# Side-chain swaps in a minibinder against bacterial ribonuclease P protein

The protein component of bacterial ribonuclease P confronts a binder with two kinds of chemistry in one site. Valine, leucine and isoleucine side chains lie exposed on a β-sheet, while arginines and lysines crowd its borders. A partner has to cover the nonpolar surface and also accommodate the charges around it.

Target sequence: MKGTARFRKSDRLVRRADFERSKTLGQRYHTSHFLVSLVPNQAGQPRLGLVVSKRLGKAVRRNRVKRLLREFFRLNKANLPLQDIVIIAKKGASDLTLAEVSAELRAGLRLRSPRGQS

Starting binder sequence: EEYEVEDNLPGATGEFAEVAFKRFLKFVAFLNSPEATDDDKELGFILMLYGIAQFKATSKAPELSDEDKAKAAEFYKEATVLFKEFVESLKQ

Folding the sequences together gives this model.
């Protein structure tokens, strides 16, 4: 009389949803100041997508974050996955240095320490 | 909350734009399903904005044929309609 059908249906719905989520939204991870989504592409190279929250502040602060993210991409491109790397910058990201941005993103992407672009 | 998506996203080839549009349709289908969480919808909202910007950039890519640019322009129009419908559905 036990093991309700509801519990087993919930298990199947969760696994189905996890499968569909993975196929449609791609791999994602969170850091303190960023959400990163890895979106499939067929370009044969990494591409950078930038999405900046208006909560970061005025345009000067948002443009600073964009410059930091572009520089991170330029310096790390050889080690990035062959996907679209969509980076969503959240509140506080404009206060970071390039070193702080790079450390945060490399940790999440599991990139090796810089080696002069080996 | 409002987001700024970078205007100069790289365009895609015509073949890539079709693959991206098929994935965009899968985004919409999943996000409208009962399995999508609020976190899924927040990320999906952002990824839909990114995809729309990609279709727009592709429609203007000078290296593509007029036919491929026209396809990307149609994808941009359709993706924009789907996005507006998705946003409206969130206001229930």
């Amino acid at each position: 009389m036990k093991g309700t059908a509801r519990f087993r249906k919930s298990d199947r719905l969760v696994r189905r949803a996890d499968f569909e989520r993975s196929k449609t939204l791609g791999q994602r991870y969170h850091t303190s100041h960023f959400l990163v989504s890895l979106v499939p592409n067929q370009a044969g190279q990494p591409r950078l997508g930038l999405v900046v929250s208006k909560r970061l502040g005025k345009a000067v602060r948002r443009n600073r974050v964009k410059r930091l993210l572009r520089e991170f991409f330029r310096l790390n491109k050889a080690n990035l996955p062959l996907q679209d790397i969509v980076i969503i910058a959240k509140k506080g990201a404009s206060d970071l240095t390039l070193a702080e941005v790079s450390a945060e993103l490399r940790a999440g992407l599991r990139l090796r320490s810089p080696r002069g672009q080996s | 909350e409002e987001y700024e998506v970078e205007d100069n996203l790289p365009g895609a080839t015509g073949e890539f734009a079709e693959v991206a549009f098929k994935r965009f349709l899968k985004f919409v289908a999943f996000l409208n399903s009962p399995e999508a969480t609020d976190d899924d919808k927040e990320l999906g909202f952002i990824l839909m904005l990114y995809g729309i910007a990609q279709f727009k950039a592709t429609s203007k890519a000078p290296e593509l044929s007029d036919e491929d640019k026209a396809k990307a322009a149609e994808f941009y129009k359709e993706a924009t309609v789907l996005f507006k419908e998705f946003v409206e559905s969130l206001k229930q």

The 92-residue minibinder pairs its N-terminal strand with the edge of the target's sheet and lays two helices across the adjoining surface. All structures and outcomes here come from a model's predictions, and none is measured. Each candidate is made from the running best, initially the starting design, and compared with it.

## Y3W

Binder Y3, in the paired strand, rests on target V51 and S53. With tryptophan here, predicted binding is essentially unchanged, and the starting design stays. The larger ring also reaches target V52 and I88, and binder Q54 gains a hydrogen bond to target D84, but these additions bring no evident benefit.

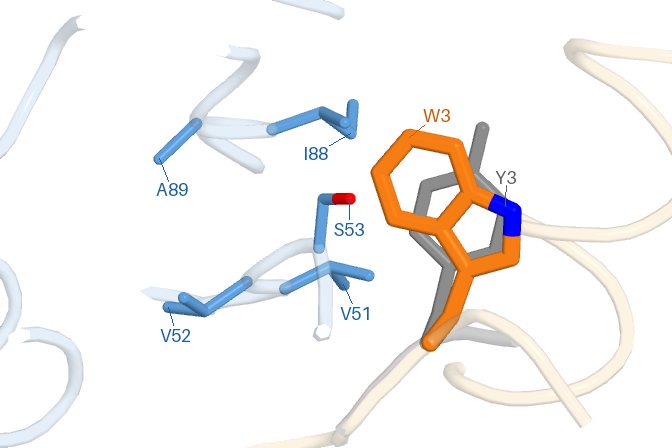
Y3W near target V51, V52, S53 and I88, with the old side chain in gray, the new one in orange and target residues in blue. Dashes in these pictures mark polar contacts in a single prediction; the text goes by what most predictions agree on, which may be fewer bonds.

## E1Y

At the binder's N-terminus, E1 lies against target R55 and forms a salt bridge with it. Computed binding goes down when tyrosine takes its place, so the swap is dropped. The model cannot place this candidate reliably. Leaving R55 without an acidic partner is a plausible cause.

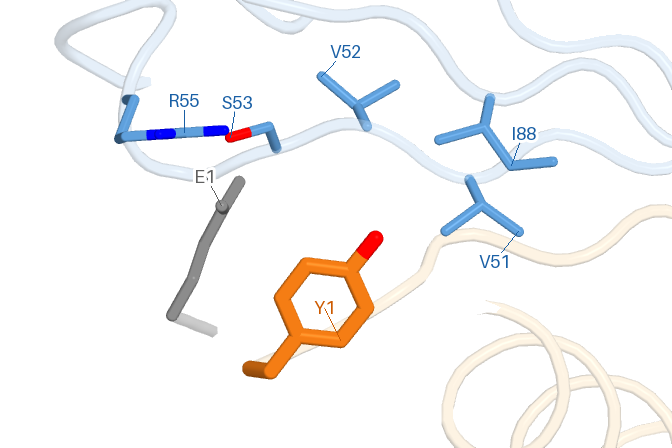
E1Y laid onto the earlier design's pose, near target V51, S53 and R55.

## D40Q

D40, on the binder's second helix, touches target R21 and L25 and makes salt bridges to R21 and R28. The glutamine candidate is less likely to bind, by the model, and is set aside. Its pose is uncertain, but a neutral amide is presumably a poor substitute for a carboxylate between two arginines.

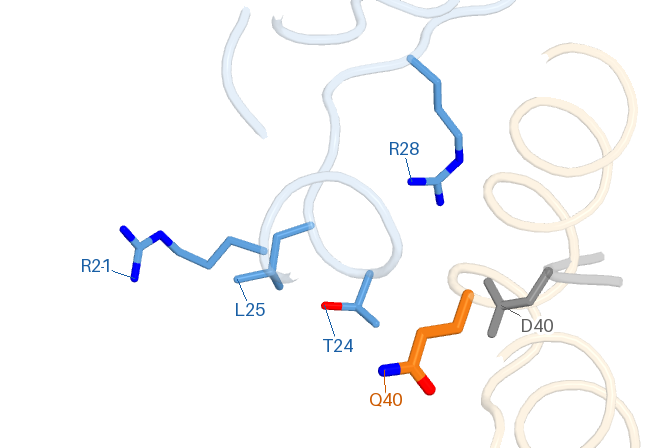
D40Q with target R21, T24, L25 and R28.

## E4V

Binder E4 pairs through its backbone with target V52, while its side chain forms salt bridges with target R62 and K66. Valine reduces predicted binding, and E4 stays. No dependable pose emerges. Although valine generally suits a strand, it offers nothing to the two cations, which probably matters more here.

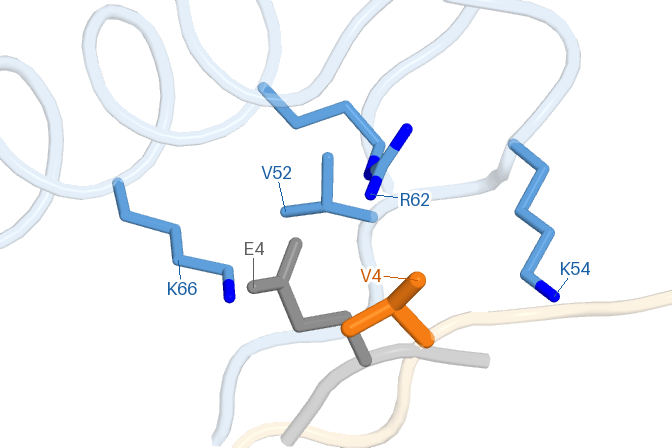
E4V with target V52, K54, R62 and K66.

## I46Y

I46, on the binder's second helix, meets V51 and I88 of the target's sheet. With tyrosine, computed binding goes up, and this candidate becomes the running best. The ring keeps I88 and trades V51 for target L35, suggesting that a broad aromatic face covers this nonpolar patch better. Nearby contacts also shift: binder L43, for example, moves from target L25 to S37.

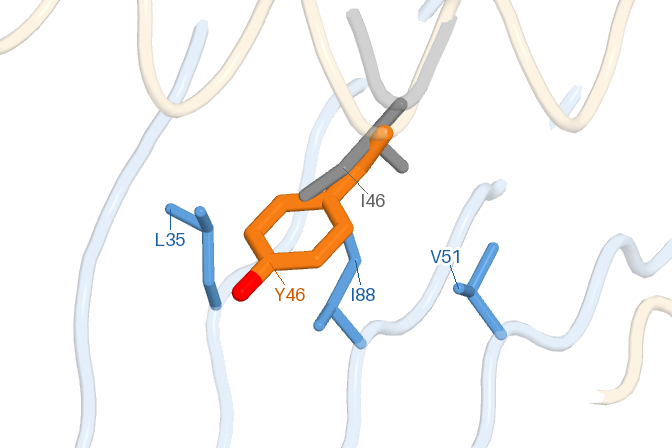
I46Y beside target L35, V51 and I88.

## D40W

This swap puts tryptophan in place of binder D40, the acid between target R21 and R28. Predicted binding is much weaker, and the aspartate is retained. The model finds no convincing arrangement for the complex. Both salt bridges are necessarily forfeited, and the bulky indole may also crowd the site, which would explain a larger penalty than with glutamine.

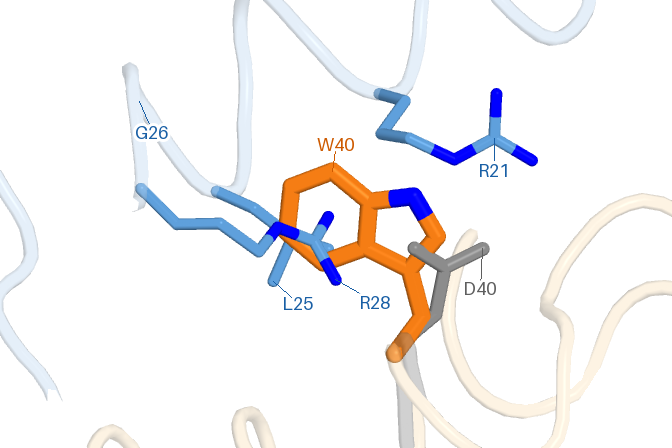
D40W laid onto the earlier design's pose, near target R21, L25 and R28.

## L47V

Binder L47, in the second helix, sits among target L25, V39 and V86. Valine is predicted to be highly damaging and is not kept. Its contacts cannot be assigned with confidence. The shorter side chain may fail to reach this hydrophobic cluster, and β-branching is also unfavorable in a helix.

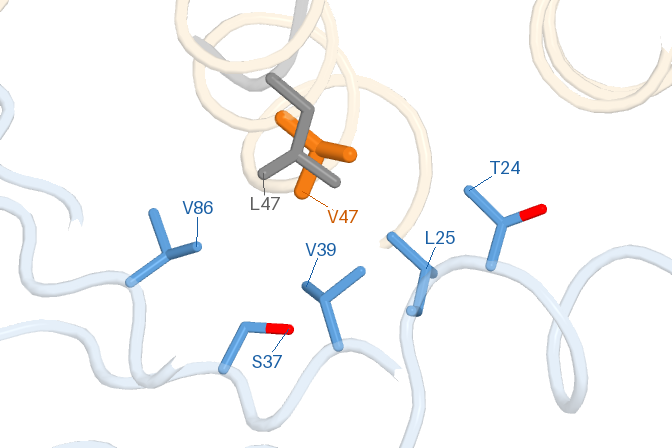
L47V among target L25, S37, V39 and V86.

## E6M/F16W/Y46L

Binder E6 pairs with the backbone of target L50 and forms a salt bridge with target R70. Binder F16 touches target Q42, and Y46 covers target L35 and I88. Together, the three swaps weaken predicted binding, leaving the running best in place.

M6 preserves the backbone bond and touches R70 without pairing charges, W16 meets target N41 and R47, and L46 retains only I88. The lost salt bridge or the lost ring at position 46 could be responsible, but the effects cannot be separated.

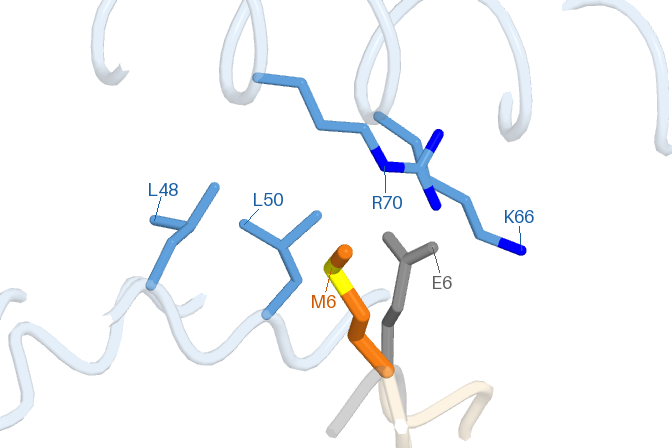
E6M with target L48, L50, K66 and R70.

## L47F

Phenylalanine replaces binder L47 against target L25, V39 and V86. Computed binding falls steeply, so leucine stays. The candidate has no trustworthy pose. Since both a smaller and a larger hydrophobic residue fare badly, this position appears to select for shape as well as nonpolar character.

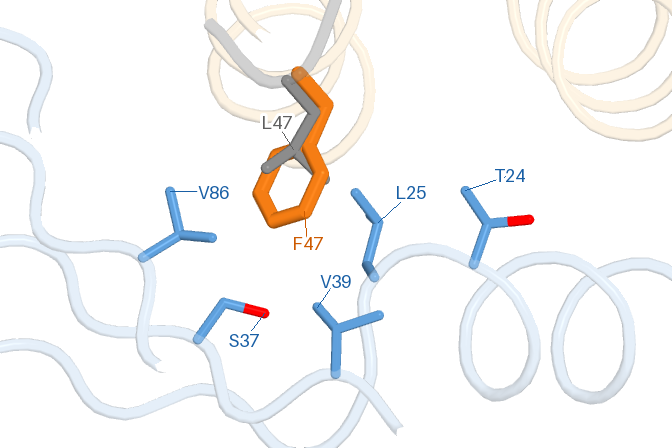
L47F among target L25, S37, V39 and V86.

## F30R/D39S/Y50P

On the binder's first helix, F30 lies against target E20 and R21. On the second, D39 grazes target R28, while Y50 contacts target G49, D84 and V86 and hydrogen-bonds to D84. By the model, the triple swap is far less likely to bind, and it is discarded.

The new contacts are unresolved. Proline could distort the helix, and arginine at position 30 could repel target R21, but no single swap can be blamed.

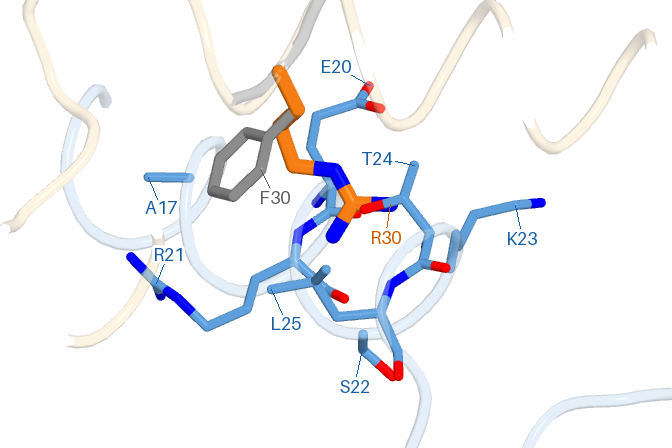
F30R laid onto the earlier design's pose, near target E20, R21, T24 and L25.

## F16V

F16, in the binder's first helix, leans on Q42 in a target loop. Predicted binding is improved with valine, which joins Y46 in the running best. V16 makes no consistent target contact in this candidate, so the contacts do not explain the gain. A large ring may simply be awkward beside this polar loop.

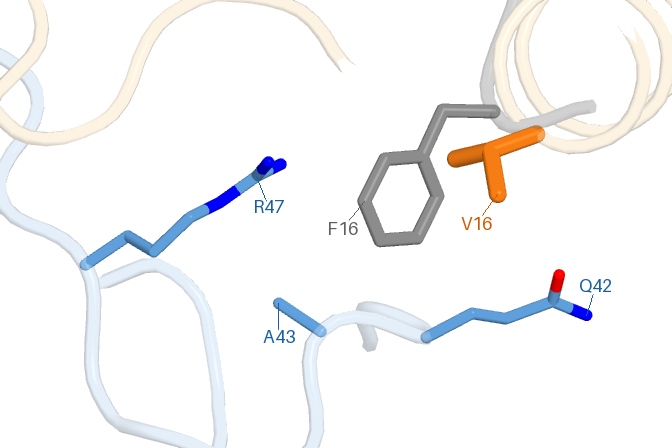
F16V near target Q42, A43 and R47.

## Y3I

Isoleucine replaces the binder's Y3 ring, which spans target V51 and S53. The result is a large drop in computed binding, and tyrosine is retained. I3 touches only V51, and binder Y46 loses target L35. Given that tryptophan is tolerated, an aromatic side chain here may help seat both the strand and the neighboring helix.

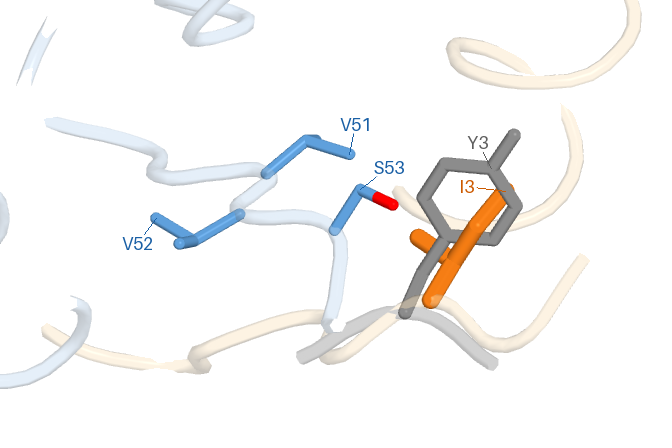
Y3I beside target V51, V52 and S53.

## Y3W/E4H/L43G

Binder Y3 rests on target V51 and S53, E4 pairs its charge with target R62 and K66, and L43 in the second helix contacts target R28, L35 and S37. Predicted binding is reduced for the combination, which is not carried forward.

W3 adds target V52. H4 keeps the backbone pairing and hydrogen-bonds to K66 but loses both salt bridges, while G43 scarcely reaches the target. Because Y3W alone is neutral in the starting design, the cost probably lies with E4H, L43G or both.

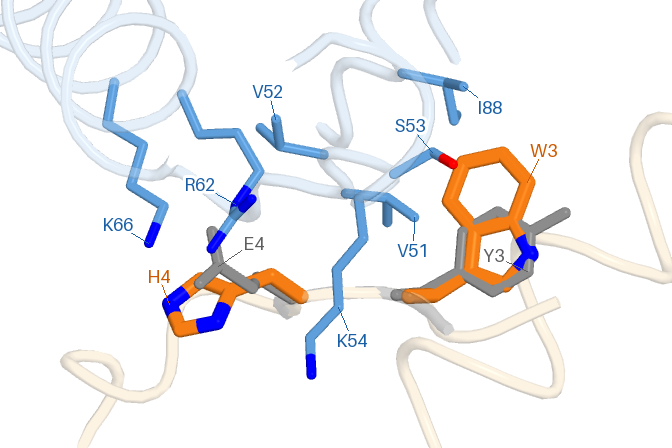
E4H and Y3W with target V51, V52, S53, R62 and K66.

## F27M

From the binder's first helix, F27 presses against T24 and L25 of a target helix. Methionine makes predicted binding much stronger and enters the running best. It touches the same two residues, so new partners do not account for the change. Its flexible chain may follow the helix surface more closely than a rigid ring can.

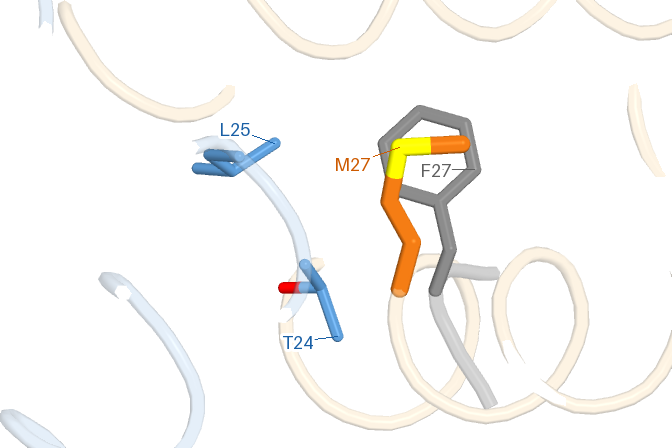
F27M against target T24 and L25.

## E2R

Binder E2 engages target K54 through a backbone hydrogen bond, side-chain packing and a salt bridge. The charge reversal is predicted to be tolerated, with no clear gain, so E2 remains. R2 keeps only the backbone bond, which suggests that the side chain contributes little in this design.

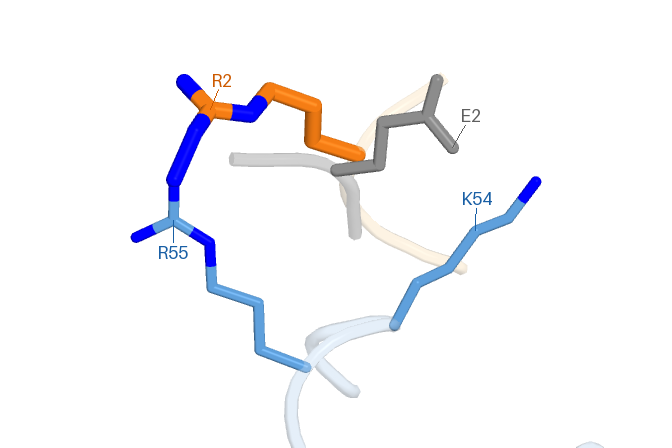
E2R near target K54 and R55.

## E35Q

E35, in the loop between the binder's two interface helices, touches target A17 and hydrogen-bonds through its backbone to target R21. Computed binding holds level with glutamine, and the running best stands. Both contacts persist, as is reasonable for interactions that need no side-chain charge.

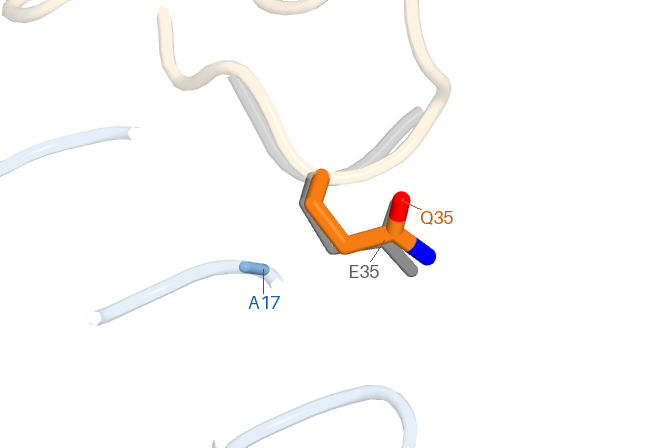
E35Q beside target A17.

## E1T/V19A/T58Y

Binder E1 forms a salt bridge with target R55, V19 in the first helix touches target Q42, and T58 in the second has no lasting target contact. The three swaps together are predicted to be advantageous, and all pass into the running best.

T1 only brushes target K54, A19 still meets Q42, and Y58 hydrogen-bonds to target R47. Binder E2 shifts its salt bridge from K54 to R55, which may explain why losing E1 is affordable here, unlike in E1Y. Binder R23 and Q54 also gain hydrogen bonds to target Q42 and D84, respectively. The added polar contacts plausibly help, although the credit belongs to the set as a whole.

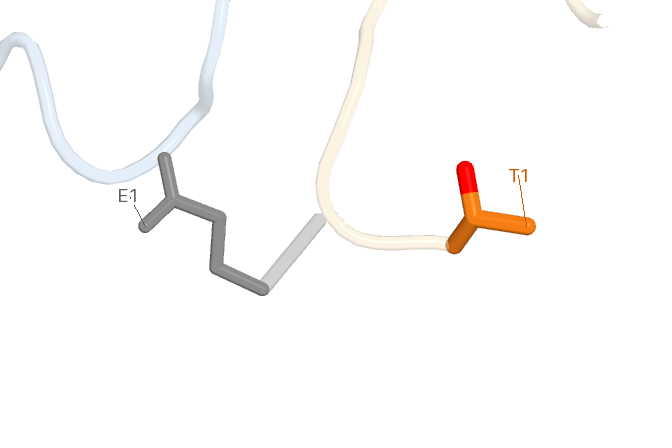
E1T, with the old binder laid onto the new pose and no target residue close enough to be drawn.

## Y46F

This swap removes the hydroxyl from binder Y46, which lies on target L35 and I88. Predicted binding is about the same, and tyrosine stays. F46 keeps both contacts and adds target V51, implying that the ring is the useful part of this residue.

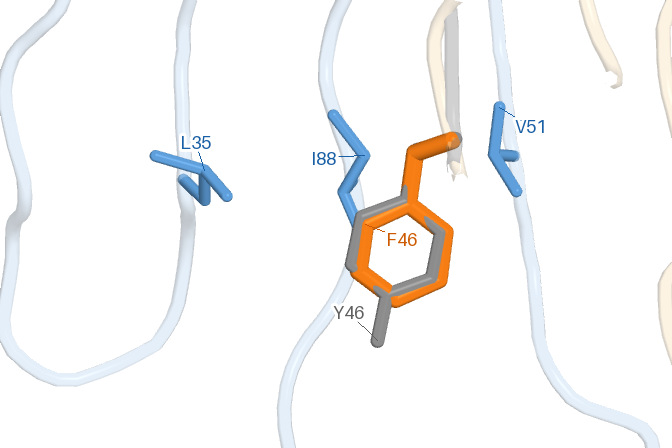
Y46F beside target L35, V51 and I88.

## The design with E1T/F16V/V19A/F27M/I46Y/T58Y

The best design overall carries these six swaps. Its predicted binding is far stronger than that of the starting design, and its interface is modelled with confidence.

Final binder sequence: TEYEVEDNLPGATGEVAEAAFKRFLKMVAFLNSPEATDDDKELGFYLMLYGIAQFKAYSKAPELSDEDKAKAAEFYKEATVLFKEFVESLKQ

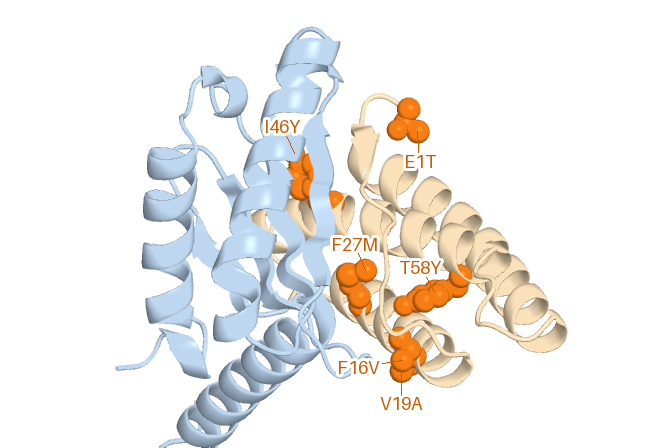
The whole final complex, with the target in pale blue, the binder in pale orange and side chains that differ from the start as orange spheres.

## What this target wants from a binder

The predictions favor a binder strand whose backbone pairs with target L50, V52 and K54, supported by acids at particular sites. The clearest cases are binder E4, facing target R62 and K66, and binder D40, between target R21 and R28. Acidic partners for target R55 and R70 also appear useful, though the evidence for R70 comes only from a combined swap. Charge at binder position 35 is dispensable, as it is at position 2 while E1 is present.

On the nonpolar surface, the model favors aromatic rings at binder positions 3 and 46, leucine at 47, and methionine over phenylalanine at 27. Beside the target's Q42 loop, it prefers valine to phenylalanine at binder position 16. Binder L43, F30, Y50 and Y58 add packing or hydrogen bonds, but none is tested alone.

The changes to avoid, by these predictions, are removing the acids that each serve two target cations, trading the ring at binder position 3 for a branched aliphatic chain, and making binder L47 either smaller or bulkier.